The target is a yippee-like protein from Brassicaceae: MGESKTLPKYFYLISKKFVGASGAAFMFSQAMNVVVGPKIGRKLLTGSYVVEDVMCSKCGEKLGWKYVETFNLKQRYKEGMFVIEKLKLTKKY

The starting binder is an antibody Fv: VH: EVQLVESGGGLVQPGGSLRLSCAASGFTFSDYFIHWVRQSPGKGLEWVARIYPKFGTTRYADSVKGRFTISADTSKNTAYLQMNSLRAEDTAIYYCSRASVTTDLGFDYWGQGTLVTVSS VL: DIQMTQSPILLSASVGDRVTITCRASQDVEDQVAWYQQRTNGSPRLLIYSASNLYSGVPSRFSGSRSGTDFTLTISSLQPEDIADYYCQQIYTSRTTFGAGTKVEIK

The predicted pose of the binder on its target:
């Protein structure tokens, strides 16, 4: 079982206006103690993207996704950002 | 009114380093992507790197990844390109340019360029 | 990376001629193509964005169009000041790429 220093941590909340599989989701510019899955094409409400699933590095629980590639200038700021489902946050922000 | 001014180019030997600067004025620096694009004889324009200064996020061309680092100092409205392990094929005029994060206008302002020559 | 194949490499025309430059993208890039002019000893200057929109301050003799992955820059009546190199660019991906350029000269 993970100690508190090994739990996912998220930094620099950018937006609370995202939606994930379990409902509301928050965007952060940094995440620690996470691992990412393979690059996958995904169609979201705002367009198509390449993303990586984001999981807890200790237990493997899926937390959200990381934007890898966007396909227009309006969405480009998202590249490198982490979207974490609100229900998966453990008061780390 | 919008200006981008590059500096720091020069002659350097292979394997050497240079740091380029892109001083910006006339716009809200942190709200734009800042790009480096280089131009060499016979190869035309080649994108090198970008930064979004507000969040510090970066992307690089494969030809420079691991050797070049783009950065920004928002208090000075300046972007930098640290170039290490320079090679002859890095010889080019280096431009900085901006792109809006909220529109699809392309690269609407470019600096005058600074020449980097990598030669023995 | 997405290749932008630009043609012709060199275009000689007379003042008043209609000039057409083309770029083909190696995959679908939607309308995310821009066109630039670069005069001798100058920096690139944005002419067209989003395939067909004229940038502010650019003469109306310049126009752009898209058919699938084929993109065209047209100068309806070539002027002496239009002597320059012209480049297309895809901005569909972050690893943006340019065409090899077209030199336009007056014969």

Binder residues carry HC (heavy chain) or LC (light chain), unprefixed residues are the target's, and numbering runs sequentially along each chain. All structures and binding outcomes here are computed, not measured.

The site centres on the stretch from Val68 to Met81, with Ile14 and Ser29 alongside. At the start, HC Phe33 and HC Tyr52 lie against helical Tyr77, while the light chain meets Phe71, Asn72, Leu73 and Arg76. HC Arg50 forms a salt bridge with Glu79, and HC Arg59 with both Glu69 and Glu79.

## A larger ring, a shorter branch

What happens with HC Phe55Trp/LC Ile91Val? The pair is predicted to improve binding and becomes the working design. In CDR-H2, the larger ring keeps Ile14 and Met81 and reaches Tyr77. In CDR-L3, valine preserves the packing against Leu73 and the backbone hydrogen bond to Arg76. Elsewhere, HC Thr103 gains a backbone-to-backbone bond with Lys74, while LC Ser94 loses its bond to Glu69. This step alone cannot apportion credit.

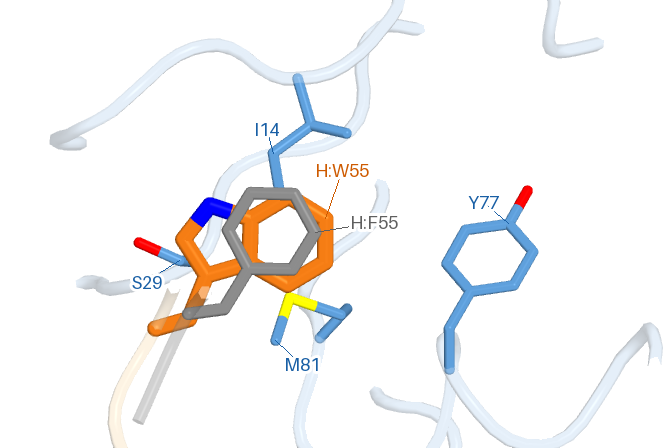
HC Phe55Trp near Ile14, Ser29, Tyr77 and Met81, with the old side chain gray, the new orange and target residues blue. Only one of the repeated predictions is pictured each time, with dashes for its possible hydrogen bonds; the text follows the consensus of the predictions, so the two can differ.

## Isoleucine in CDR-H3

How does HC Thr103Ile fare? It is predicted to bind worse and is dropped. The backbone bond to Lys74 disappears, and isoleucine finds no lasting contact. Threonine may help shape the loop to make that bond.

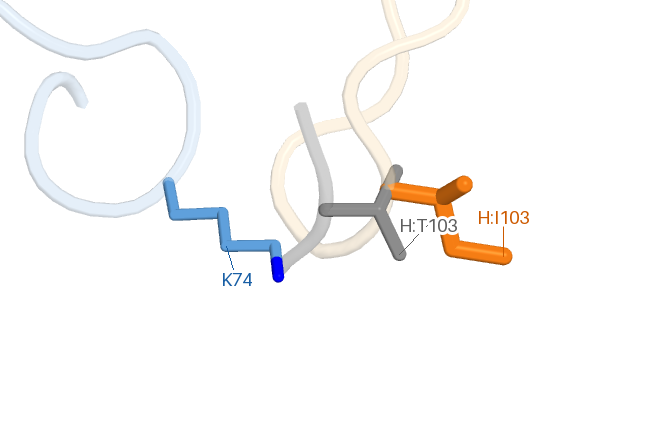
HC Thr103Ile near Lys74.

## Serine and glutamate

What follows from HC Trp55Ser/LC Ser94Glu? Predicted affinity falls sharply, no reliable binding geometry emerges, and both are discarded. Serine is probably too small to cover Ile14, Tyr77 and Met81. LC Ser94 hydrogen-bonds to Arg76 and Glu79, and a glutamate there could repel the latter. Either change might be responsible.

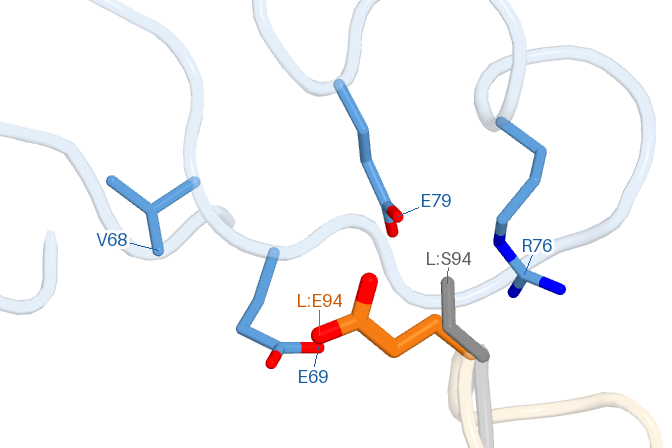
LC Ser94Glu, overlaid on the earlier pose, with Val68, Glu69, Arg76 and Glu79.

## Comparing rings

What does HC Trp55Phe do alone? Predicted binding is about the same, so tryptophan stays. Phenylalanine keeps Ile14 and Met81, trading Tyr77 for Tyr12 and Ser29. Either ring seems to suit this patch, which points to LC Val91 as the likelier source of the first step's gain.

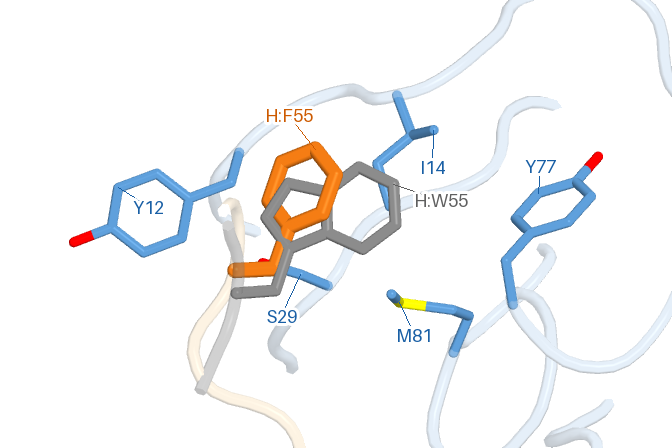
HC Trp55Phe among Tyr12, Ile14, Ser29, Tyr77 and Met81.

## From acid to amide

And HC Asp104Gln? It is predicted to impair binding severely, leaves the pose uncertain, and is rejected. This CDR-H3 aspartate rests against Lys74, forms a salt bridge with it, and hydrogen-bonds to the backbone of Leu73 and Lys74. Longer, neutral glutamine probably matches neither the spacing nor the charge.

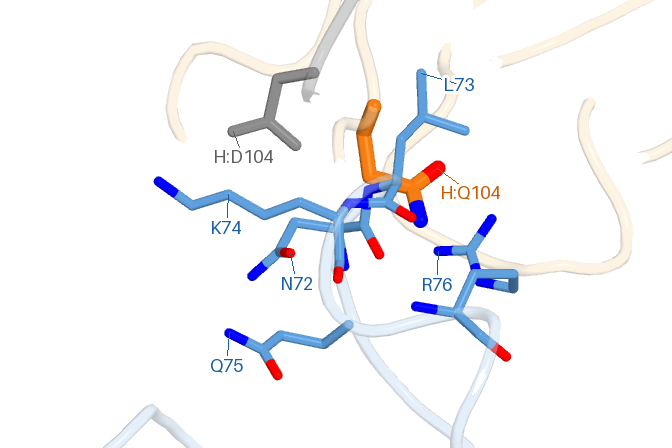
HC Asp104Gln, overlaid on the earlier pose, beside Asn72 through Arg76.

## Positive charges in CDR-H3

Where does HC Thr103Arg/HC Leu105Lys lead? The modelled interface deteriorates, and neither change is kept. The backbone bond to Lys74 goes, as does a faint contact with Leu73, and neither new residue engages the target steadily. HC Trp55 picks up Tyr12, but HC Asp104 loses its bond to Leu73. Repulsion from Lys74 is possible, though losing threonine may suffice, as the isoleucine variant suggests.

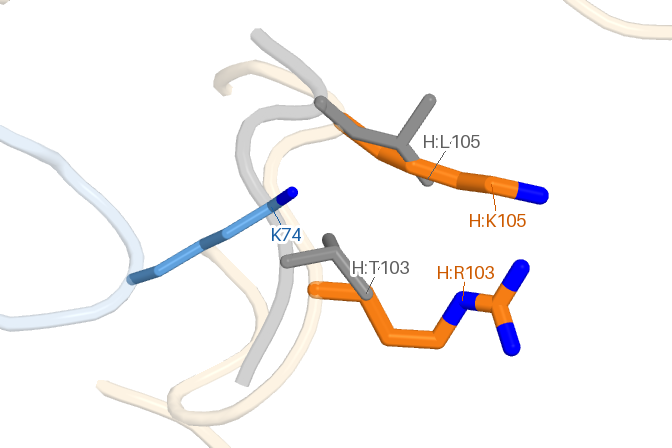
HC Thr103Arg/HC Leu105Lys near Lys74.

## Changes across three loops

What comes of HC Trp55Phe/HC Val101Pro/LC Arg95Asn? Predicted affinity rises, and all three enter the working design. The contacts offer little explanation: HC Phe55 covers the same residues as tryptophan, HC Pro101 only grazes Leu73, Lys74 and Tyr77 as valine does, and LC position 95 has no stable contact either way. Since the ring swap alone is neutral, a stiffer CDR-H3 or the removed positive charge may contribute.

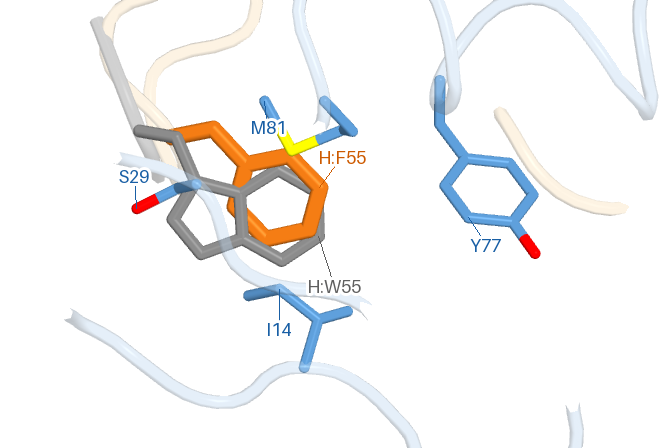
HC Trp55Phe with Ile14, Ser29, Tyr77 and Met81.

## Tyrosine and histidines

How does HC Phe55Tyr/HC Asp104His/LC Tyr92His turn out? It is predicted to bind far worse, with no dependable pose, and is set aside. It adds a hydroxyl at the Ile14 and Met81 patch, removes the acid facing Lys74, and shrinks the ring against Phe71. The glutamine result makes the lost aspartate a suspect, but nothing here isolates it.

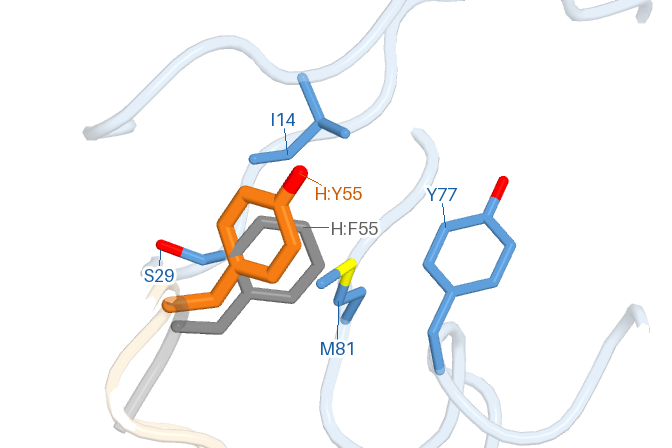
HC Phe55Tyr with Ile14, Ser29, Tyr77 and Met81.

## The base of CDR-H3

What is the effect of HC Ala99Glu? It is predicted to diminish binding greatly, and alanine stays. Alanine makes no steady target contact, yet the variant has no convincing pose. Contacts cannot explain this; a large charged group may disturb the loop's foundation.

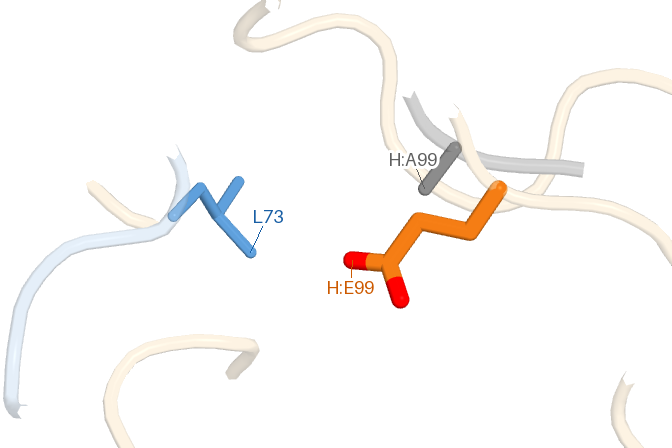
HC Ala99Glu with Leu73.

## Proline for glycine

What about HC Gly106Pro? The modelled interface improves, and proline is carried forward. Both residues merely brush Leu73. HC Thr102 now packs against Tyr77, while HC Phe55 leaves it and HC Asp104 loses its bonds to the Leu73 and Lys74 backbone. Restricting a flexible loop plausibly outweighs those losses.

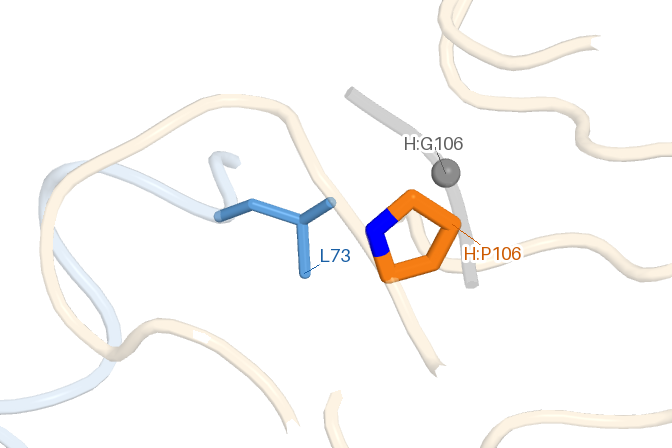
HC Gly106Pro near Leu73.

## Tryptophan in CDR-L3

What does LC Thr93Trp bring? Predicted affinity falls, so threonine remains. Threonine sits against Phe71, whereas tryptophan lies against Glu69 instead. Although LC Ser94 gains packing with Arg76, trading an aromatic neighbour for a charged one appears a poor exchange.

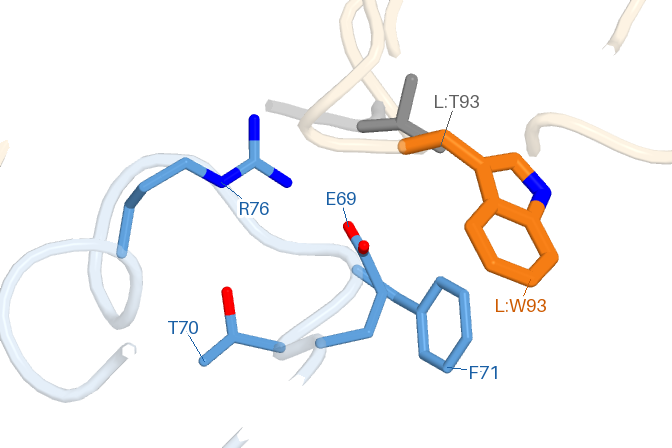
LC Thr93Trp with Glu69, Thr70, Phe71 and Arg76.

## Another ring in CDR-H2

How does HC Thr57Phe perform? It is predicted to bind much worse and is not adopted. Threonine scarcely reaches Glu79, Gly80 and Met81; phenylalanine packs against all of them and Ser29. Meanwhile HC Arg50 loses its packing with Arg76, which hardly explains so large a drop. More contact does not guarantee a better prediction.

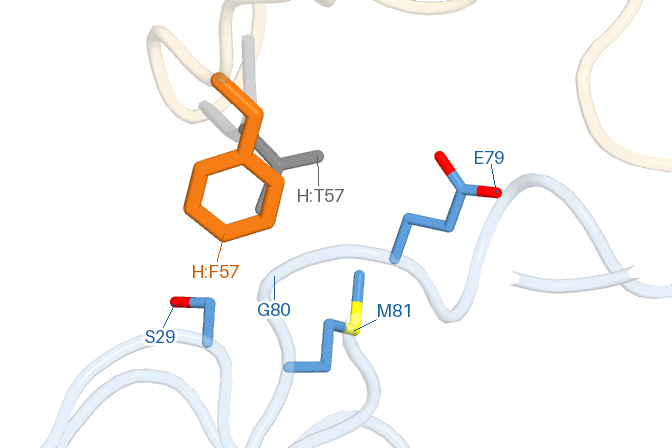
HC Thr57Phe with Ser29, Glu79, Gly80 and Met81.

## Tyrosine beside Leu73

What happens with LC Val91Tyr? The change is predicted to impair binding, and valine is retained. Tyrosine keeps the Leu73 packing and the backbone bond to Arg76, but its surroundings suffer. HC Thr102 leaves Tyr77, HC Asp104 stops packing against Lys74, and LC Gln32 loses a bond to the Leu73 backbone. The bulky ring probably displaces neighbouring loops.

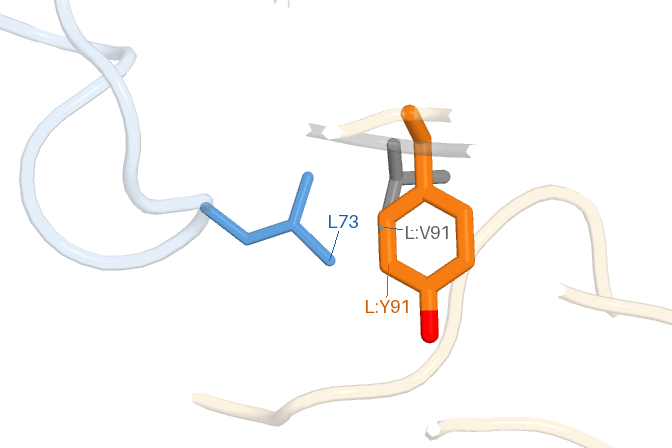
LC Val91Tyr beside Leu73.

## Neighbours in CDR-L3

And LC Tyr92Trp/LC Thr93Trp/LC Ser94Gln? The modelled interface deteriorates badly, no trustworthy pose remains, and the set is discarded. The original residues pack against Phe71 and hydrogen-bond to Arg76 and Glu79. Enlarging all three may overcrowd this stretch, and LC Thr93Trp is unfavourable even alone.

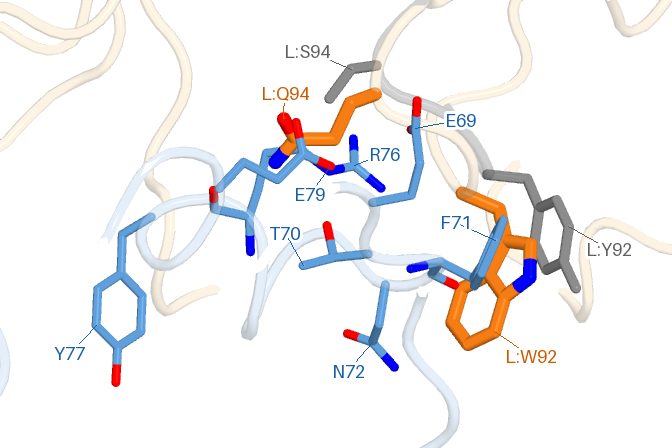
LC Tyr92Trp/LC Ser94Gln, overlaid on the earlier pose, with target residues including Phe71, Arg76 and Glu79.

## Phenylalanine with lysine

What results from HC Thr57Phe/HC Thr102Lys? Together they are predicted to boost binding, and both join the working design. HC Phe57 again covers Ser29, Glu79, Gly80 and Met81, while HC Lys102 keeps threonine's contact with Tyr77. HC Pro106 now packs against Leu73 and LC Gln32 against Asn72, although HC Asp104 loses its salt bridge. Lysine thus reverses the result for phenylalanine alone, perhaps by reseating CDR-H3, but it is never tested by itself.

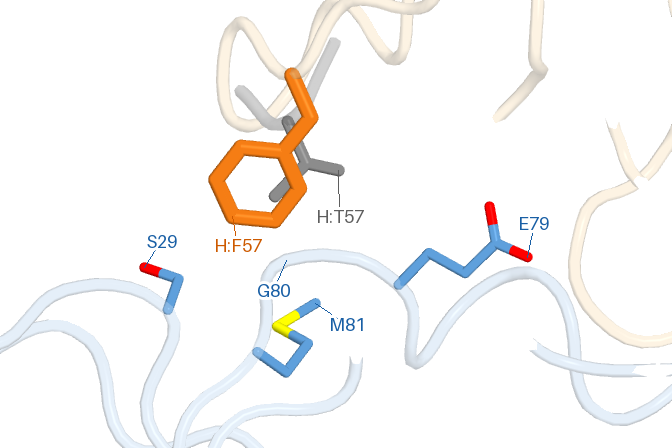
HC Thr57Phe with Ser29, Glu79, Gly80 and Met81.

## Polar groups at aromatic positions

Where does HC Phe55Asp/HC Phe57His/LC Tyr92Asp lead? Predicted affinity plunges, the pose becomes uncertain, and none is kept. The original rings cover Ile14, Ser29, Met81 and Phe71. Polar replacements probably suit these largely nonpolar surfaces poorly, though their separate effects are unknown.

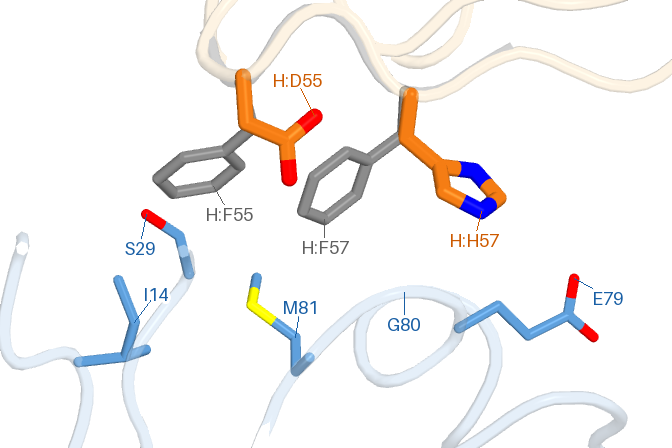
HC Phe57His/HC Phe55Asp, overlaid on the earlier pose, with Ile14, Ser29, Glu79, Gly80 and Met81.

## What the target wants

The best design carries HC Thr57Phe/HC Val101Pro/HC Thr102Lys/HC Gly106Pro/LC Ile91Val/LC Arg95Asn. It has a confidently modelled interface and is predicted to bind far better than the start.

Its sequence is: VH: EVQLVESGGGLVQPGGSLRLSCAASGFTFSDYFIHWVRQSPGKGLEWVARIYPKFGFTRYADSVKGRFTISADTSKNTAYLQMNSLRAEDTAIYYCSRASPKTDLPFDYWGQGTLVTVSS VL: DIQMTQSPILLSASVGDRVTITCRASQDVEDQVAWYQQRTNGSPRLLIYSASNLYSGVPSRFSGSRSGTDFTLTISSLQPEDIADYYCQQVYTSNTTFGAGTKVEIK

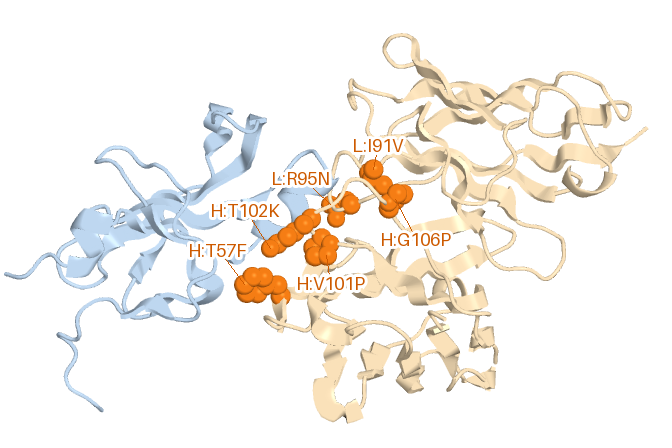
The final complex, with the target pale blue, the binder pale orange and side chains that differ from the start as orange spheres.

The predictions favor phenylalanine or tryptophan at HC 55, over Ile14 and Met81, and phenylalanine at HC 57 only in company with HC Lys102. Leu73 suits compact partners, LC Val91 and HC Pro106. Tyr77 is held by HC Tyr52, HC Lys102 and HC Pro101, which also bonds to its backbone. Phe71 is covered by LC Tyr92 and LC Thr93.

On the polar side, the favored designs keep HC Arg50 and HC Arg59 facing the target's glutamates, and small LC Ser94 bonding to Arg76 and Glu79. They also keep HC Thr103, and HC Asp104 beside Lys74 even without its salt bridge.

The predictions argue against bulky rings at LC 91 or LC 93, glutamate at HC 99, and combinations that swap the aromatic contacts for small polar groups. They favor close packing and a seemingly restrained CDR-H3, with each change judged in the context of the others.